Scientist: The binder covers a surface of loops, strands and short helices, where exposed aromatic side chains sit among charged ones. The target is a SET domain-containing protein from unclassified Alphaproteobacteria, possibly just one domain of it.

Target sequence: MSEVFRKACNQNEACVPLDWGVRTQKAVPGSSPGRGRGLFAGGHIARGEIVDRACTVFISAEQAKALDAMQPLGDFYFEHPRAKEEGLMVLGMASLCNHADQPNAHVRFVDGGPCGWVAELYALDDIPAGAEITYKYRCALWFQEVK

The starting design, a 94-residue minibinder: SVSIDDDEISFTVEDDDDKEYDLDLEIYSDDDDREGTLYVEDEDGDEYEYDVNPFVFEDINGTYYIALRNDDTSDFSNFNITKDGEVFLSNTRR

Predicted structure:
């Protein structure tokens, strides 16, 4: 068992609140040739570092249907983690990232209880300064492919 | 059902067609904890084994976020496992 599981066990610290103000100064918007605006590393970002932690706005299933027909707003919201027909509009930098099939970052949604869902954009690998920060927009189960 | 141990996470997932897969993720305690093996058994009993680069995080609520990259193909998948054992798939941008 790696130390990751043991370090992540916070049962005795369940009362510790999230640091809602965390935002690294190392993530900056910029031009991504051929892909419009993207998010870039202004300095080295370590594996596991949270690039941005942001609040979200809940999108009902009815609202998501309407948004799917609206550009550009329909291109910027995320699928709700517990209900695929619903959504979350992330009020932070995760919405600025372009897609890559081999991403260096990912977005997770933490249940903040009464404060709603919180989006954490975090690094999957060390990201060198100047590199574009990307995540995979749709993550399939790659082992389900027919042989 | 979900089982989480020192170096092993076992759980079941369903794909979009309601097909079940039994997954067993072994994580090796090397310098960077970036190596593991994913064992997959599908509904037909066929078994598959993949070398993976896992990233595992547990949040304040006890939910596990597991990001898995296939070491050979670089394909990427992720899973979320609540403290009550519910497994759900990726946070996907629409």
């Amino acid at each position: 068992m790696s130390e990751v599981f043991r370090k992540a066990c916070n049962q005795n610290e369940a009362c510790v609140p999230l640091d809602w103000g965390v935002r690294t100064q190392k993530a900056v918007p910029g031009s991504s040739p051929g892909r419009g605006r993207g998010l870039f590393a202004g300095g080295h970002i370590a594996r596991g570092e949270i690039v941005d932690r942001a609040c979200t706005v809940f999108i009902s299933a009815e609202q998501a249907k309407a948004l799917d027909a609206m550009q550009p707003l329909g291109d910027f919201y995320f699928e709700h983690p517990r209900a695929k027909e619903e959504g979350l509009m992330v009020l932070g930098m995760a919405s600025l990232c372009n897609h890559a099939d081999q991403p260096n970052a990912h977005v997770r949604f933490v249940d903040g209880g009464p404060c709603g869902w919180v989006a954490e954009l975090y690094a999957l690998d060390d990201i060198p300064a100047g590199a574009e920060i990307t995540y995979k927009y749709r993550c399939a189960l790659w082992f389900q492919e027919v042989k | 059902s979900v089982s989480i141990d020192d170096d092993e996470i076992s759980f079941t997932v369903e794909d979009d067609d309601d097909k079940e897969y039994d997954l067993d993720l072994e994580i090796y305690s090397d310098d960077d904890d970036r190596e593991g093996t994913l064992y997959v058994e599908d509904e037909d009993g066929d078994e598959y084994e993949y070398d993976v680069n896992p990233f595992v995080f547990e949040d304040i609520n006890g939910t596990y976020y597991i990001a898995l990259r296939n070491d050979d193909t670089s394909d990427f998948s992720n899973f979320n496992i609540t403290k009550d054992g519910e497994v759900f798939l990726s946070n996907t941008r629409r």

Colleague: Every complex here is a computed model, and every outcome a prediction rather than a measurement. Each variant is compared with the template, the best design so far.

Scientist: The binder's Phe88, on its last strand, rests against the target's Pro81 and Arg82. Would you expect F88Y to destabilise the complex?

Colleague: No, it is likely stabilised, and this becomes the template. Tyrosine keeps both contacts. Its hydroxyl may suit the polar surroundings, though no new bond explains the gain.

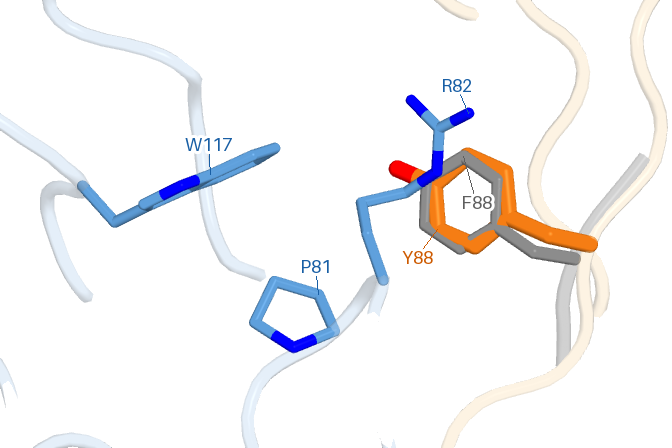
F88Y near the target's Pro81, Arg82 and Trp117, with the old side chain gray, the new one orange and target residues blue. The close-ups each come from a single predicted structure, whose polar contacts are dashed; the text goes by what most predictions agree on, which may be fewer bonds.

Scientist: Next is F57H/Y65H/N91R. The binder's Phe57 and Tyr65 touch target Arg108, Tyr65 also binds Phe109, and Asn91 contacts Glu79, Arg138 and Cys139. How does this variant compare?

Colleague: It is predicted to outperform the template and replaces it. His57 adds a hydrogen bond to Arg108, His65 keeps only Arg108, and Arg91 lies against Glu79 and Cys139, near the like-charged Lys84. The new bond may help, but no edit can take individual credit.

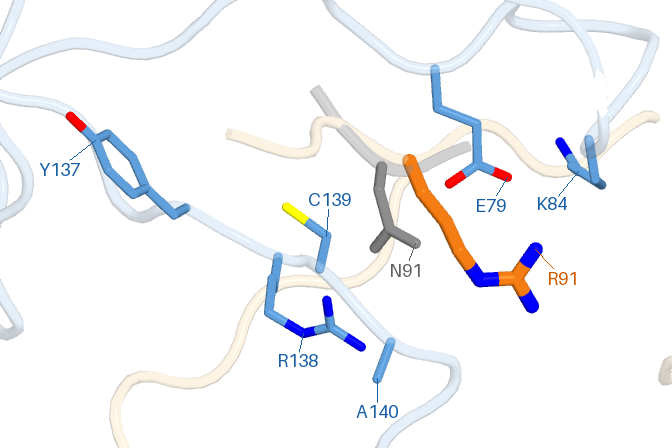
N91R with target residues Glu79, Lys84, Arg138 and Cys139.

Scientist: In the binder's tail, Arg93 now forms a salt bridge with target Asp68 but sits near the positive Arg138. Could R93I boost binding?

Colleague: No, binding is predicted to stay level, so the template stands. Isoleucine lies against target Glu79 and pairs backbones with it. That, plus relief from repulsion, may offset the lost bridge.

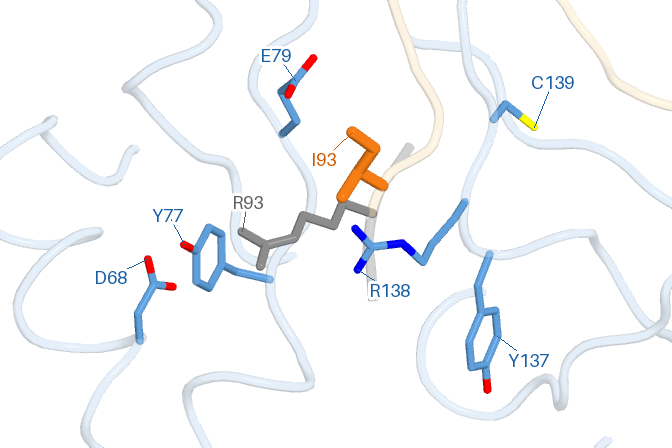
R93I with the target's Asp68, Glu79 and Arg138.

Scientist: The binder's strand residue Ser77 hydrogen-bonds to target Ala140 and Trp142. What's the verdict on S77Q?

Colleague: Favorable: stronger predicted binding, and the edit is carried forward. Glutamine keeps a bond to the Trp142 backbone and lies against both Leu141 and Trp142. Its length probably lets it cover more greasy surface while retaining a polar tip.

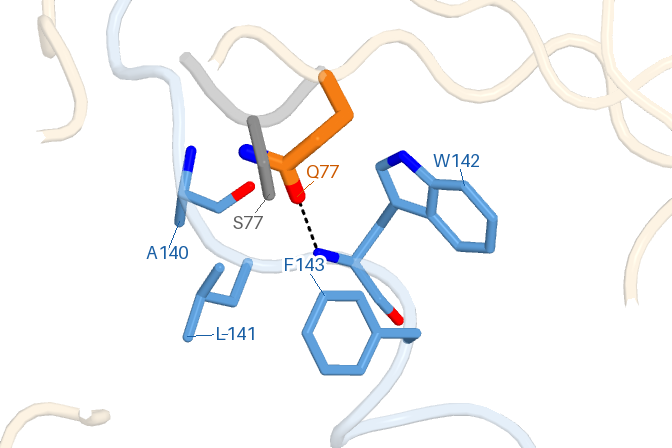
S77Q beside target residues Ala140 through Phe143.

Scientist: Besides that glutamine, the binder has Asn78 against target His106, and Arg91 pairing backbones with Arg138 and Cys139. Would Q77L/N78E/R91N destabilise the complex?

Colleague: Yes, it is likely much less stable. Leu77 touches Trp142 and Phe143 without the hydrogen bond, Glu78 bonds to His106, and Asn91 only grazes the target. Lost bonds to the target's backbone could be responsible, but the edits cannot be separated.

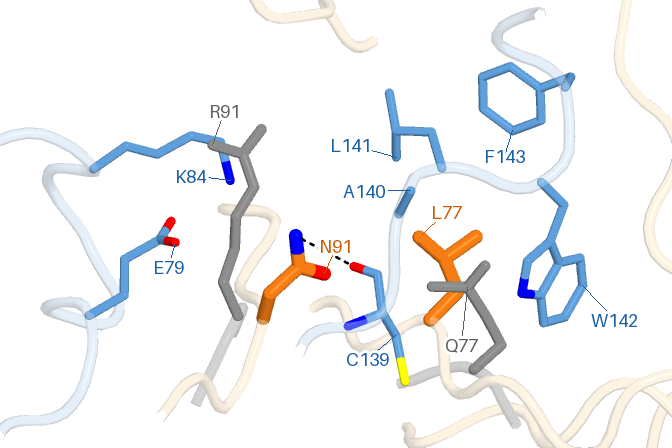
Q77L and R91N with the target's Glu79, Cys139, Trp142 and Phe143.

Scientist: The binder's Tyr48 has no steady target contact in this template. How does Y48F compare in affinity?

Colleague: It is predicted to match the template closely and is not kept. Phenylalanine makes no lasting contact either, so the hydroxyl seems dispensable.

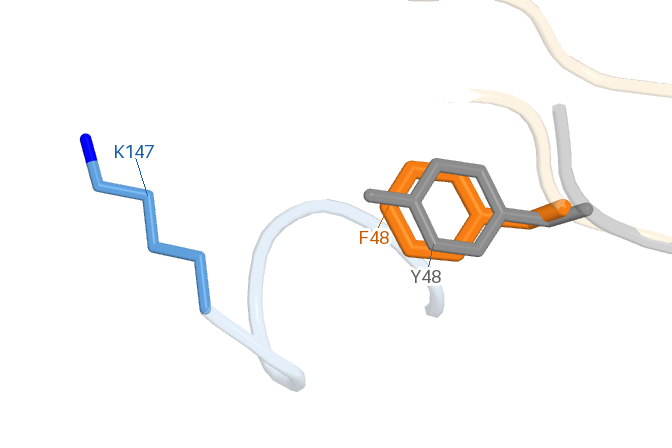
Y48F and the target's Lys147.

Scientist: The binder's strand residue Arg69 forms a salt bridge with target Asp125 and a hydrogen bond to the Pro103 backbone. Could R69E boost binding?

Colleague: No, it is predicted to reduce binding sharply. Glutamate loses both interactions and merely brushes target Trp142. It cannot donate that hydrogen bond, and Asp125 probably repels it.

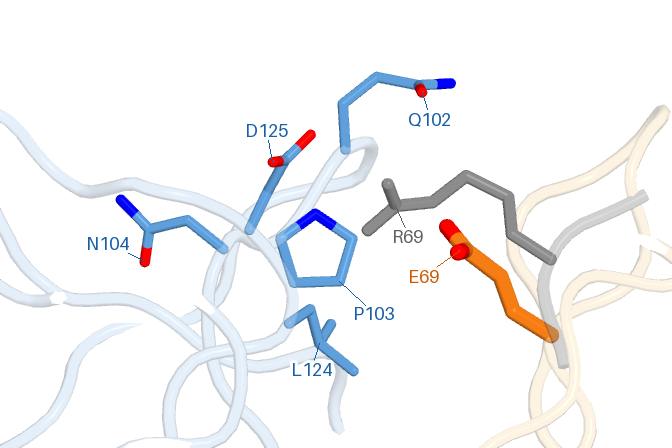
R69E with target Pro103, Leu124 and Asp125.

Scientist: What's the verdict on R69K, replacing the same arginine?

Colleague: Unfavorable: weaker predicted binding. Lysine keeps both interactions and also touches target Leu124, so its contacts don't explain the drop. Perhaps arginine's broad, flat tip spans the two partners with better geometry.

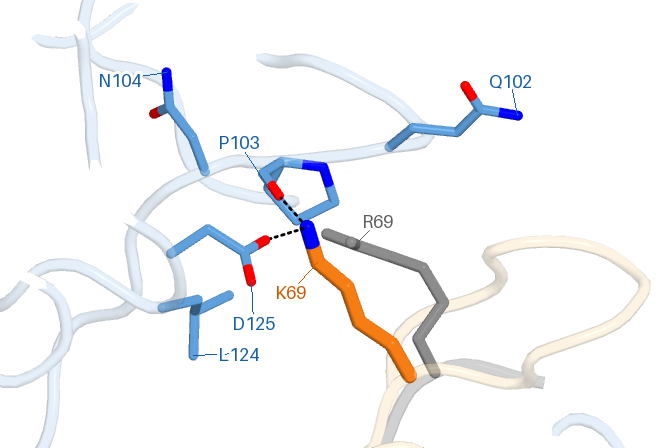
R69K with target Pro103, Leu124 and Asp125.

Scientist: Would you expect R69H to destabilise the complex?

Colleague: Yes, it is likely destabilised, though less than with glutamate. Histidine holds no steady contact, probably being too short and mostly uncharged. Together, these substitutions suggest that charge, reach and shape all matter.

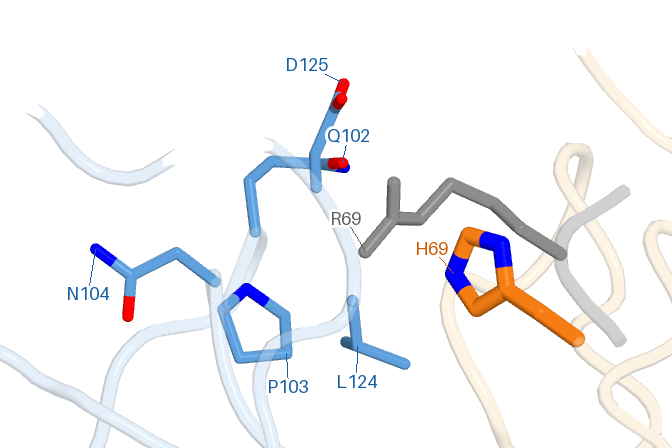
R69H with target Pro103, Leu124 and Asp125.

Scientist: The binder's Phe76, on the next strand, nestles among the target's Pro103, His106, Leu124, Lys136 and Cys139. How does F76N compare?

Colleague: It is predicted to fall far short of the template. Asparagine retains only Pro103 and Leu124. A small polar group probably leaves this hollow underfilled.

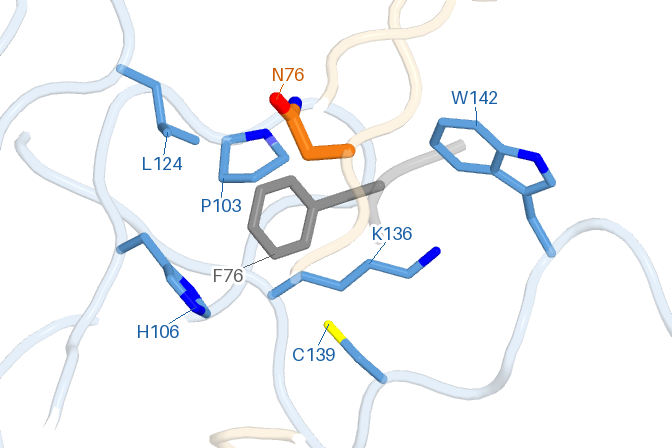
F76N among the target's Pro103, His106, Leu124, Lys136 and Cys139.

Scientist: Could F76L, in that same hollow, boost binding?

Colleague: No, it is expected to reduce binding, though less severely. Leucine keeps the ring's partners except Cys139. Being hydrophobic seems to help, but leucine lacks phenylalanine's reach and flat face.

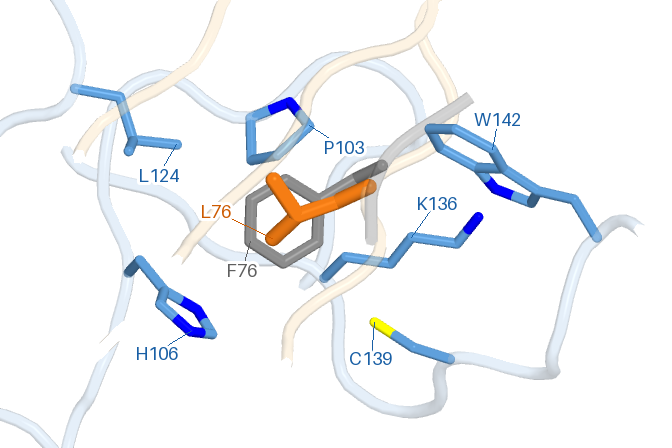
F76L among the target's Pro103, His106, Leu124, Lys136 and Cys139.

Scientist: On the binder's last strand, Glu86 makes a salt bridge with target Arg82. What's the verdict on E86N?

Colleague: Unfavorable: binding is predicted to weaken. Asparagine, shorter and neutral, has no stable hold on the target. The missing charge pair is the likely cost.

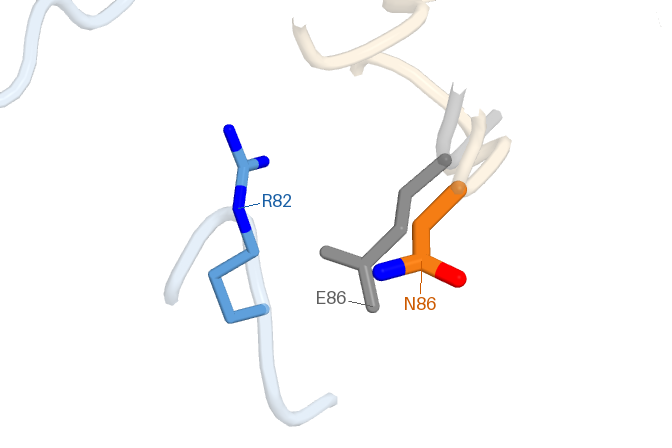
E86N and the target's Arg82.

Scientist: The binder's His57 lies against target Arg108 and hydrogen-bonds to it. Would H57V destabilise the complex?

Colleague: Yes, the predicted loss is large. Valine hardly reaches Arg108, and offers neither a ring nor a hydrogen-bond acceptor. That suggests histidine is useful here, without showing that it beats the original phenylalanine.

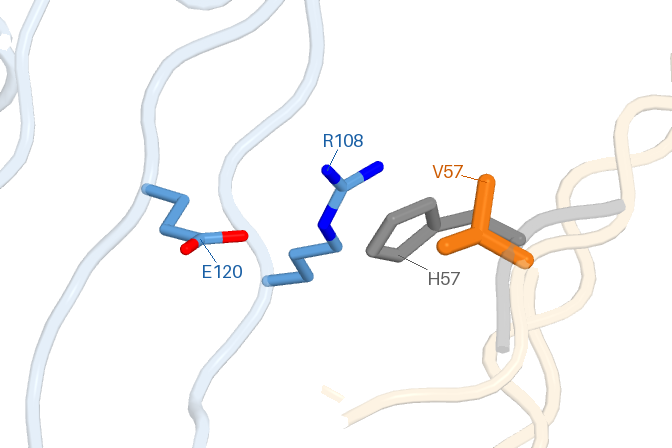
H57V with the target's Arg108 and Glu120.

Scientist: Back at the binder's Glu86 and its bridge to target Arg82, how does E86Q compare?

Colleague: It is predicted to fall far below the template. Glutamine still hydrogen-bonds to Arg82, but the binder's Tyr88 loses touch with that arginine. Both neutral replacements suggest the charge matters, though the contacts don't clearly explain why glutamine fares worse than asparagine.

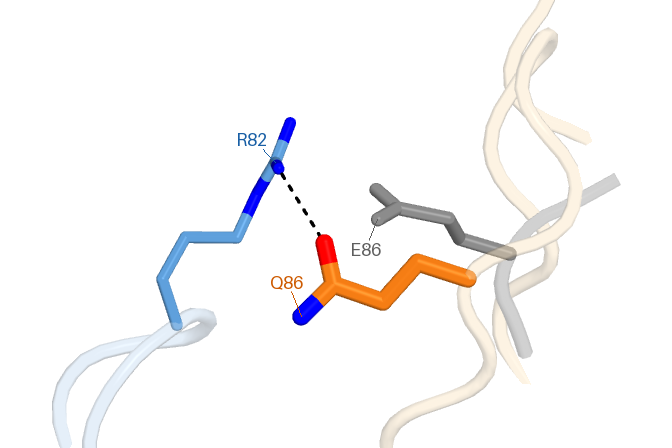
E86Q and the target's Arg82.

Scientist: That Tyr88 rests on target Pro81 and Arg82 in the template. Could Y88H boost binding?

Colleague: No, it is predicted to cut binding substantially. Histidine keeps Arg82 but loses Pro81, and the binder's Glu86 loses its salt bridge. A larger ring may both cover the proline and steady the arginine, linking these two binder positions.

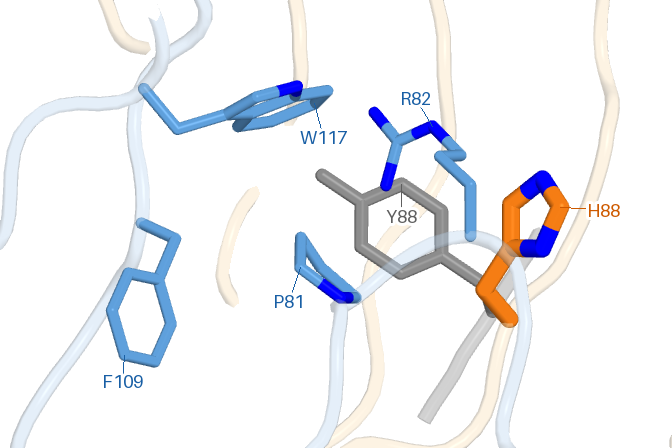
Y88H with target Pro81, Arg82, Phe109 and Trp117.

Scientist: Now D15A/F76Y/Q77L. The binder's Asp15 touches target Gln144, Phe76 fills its hollow, and Gln77 holds Leu141 and Trp142. What's the verdict?

Colleague: Unfavorable: weaker binding is expected. Ala15 touches target Phe143, Tyr76 loses Lys136 and Cys139, and Leu77 gains Phe143 but gives up the Trp142 hydrogen bond. Both variants containing Q77L do worse, which hints that the polar tip matters, but neither isolates it.

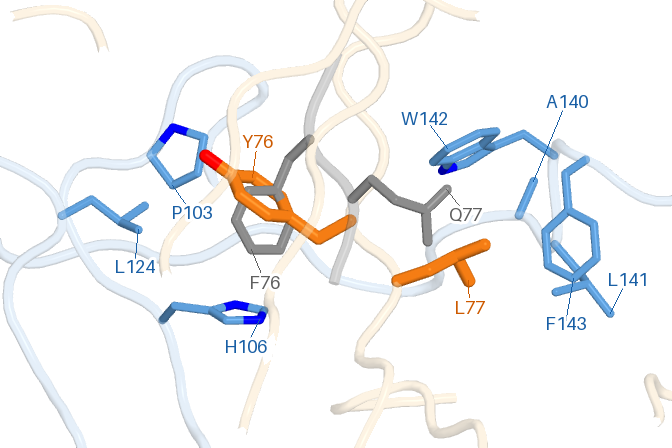
F76Y and Q77L with the target's Pro103, His106, Leu124, Leu141, Trp142 and Phe143.

Scientist: In this template, the binder's Arg93 lies against target Phe78, Tyr135 and Tyr137. It hydrogen-bonds to both tyrosines and to the backbones of Asp75, Ser95 and Arg138. Would R93V destabilise the complex?

Colleague: Yes, likely by a large margin. Valine only skims Tyr137 and Arg138. Isoleucine was tolerated earlier, but it found a hold on Glu79, in a template where arginine sat differently. The cost probably depends on how the tail lies and whether the replacement finds another partner.

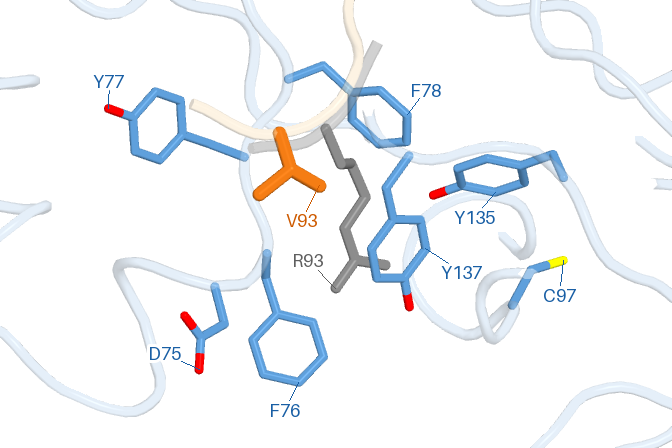
R93V with target Asp75, Phe78, Tyr135 and Tyr137.

Scientist: The binder's loop residue Arg34 touches target Arg47 despite their like charges. How does R34L compare?

Colleague: It is predicted to fall short of the template. Leucine makes no steady contact. Arginines can stack their flat tips, so the contact may be worth more than the repulsion costs.

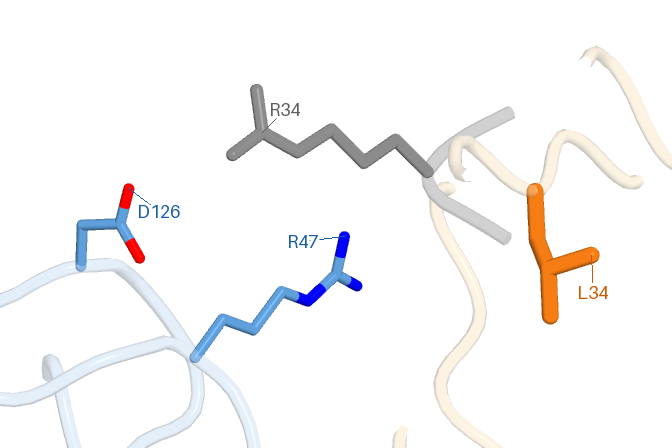
R34L with the target's Arg47 and Asp126.

Scientist: Which design comes out best overall?

Colleague: The one carrying F57H/Y65H/S77Q/F88Y/N91R. It is predicted to bind far better than the start, and its interface is modelled with confidence.

Its sequence: SVSIDDDEISFTVEDDDDKEYDLDLEIYSDDDDREGTLYVEDEDGDEYEYDVNPFVHEDINGTYHIALRNDDTSDFQNFNITKDGEVYLSRTRR

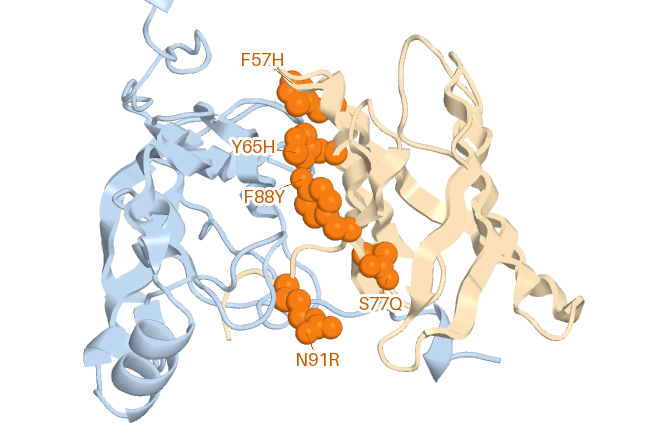
The final complex, with the target pale blue, the binder pale orange and side chains that differ from the start as orange spheres.

Scientist: So what does this target want from a binder?

Colleague: The predictions favor hydrophobic packing interspersed with well-placed polar groups. On the binder, that means phenylalanine at 76 to fill the hollow by target His106 and Leu124, and glutamine at 77 along Leu141 and Trp142. Arginine at 69 pairs with target Asp125, while glutamate at 86 and tyrosine at 88 share target Arg82. Histidine at 57 meets target Arg108, and arginine at 93 anchors the tail among the target's aromatic rings. The binder's Tyr21, Leu23, Val40 and Tyr50 also cover target Phe143, though no variant tests them.

The predictions argue against smaller side chains at binder positions 57, 76 and 88, valine at 93, and neutralising Glu86. They also disfavor replacing Arg69, even with lysine, and swapping Arg34 for leucine merely because it faces a like charge.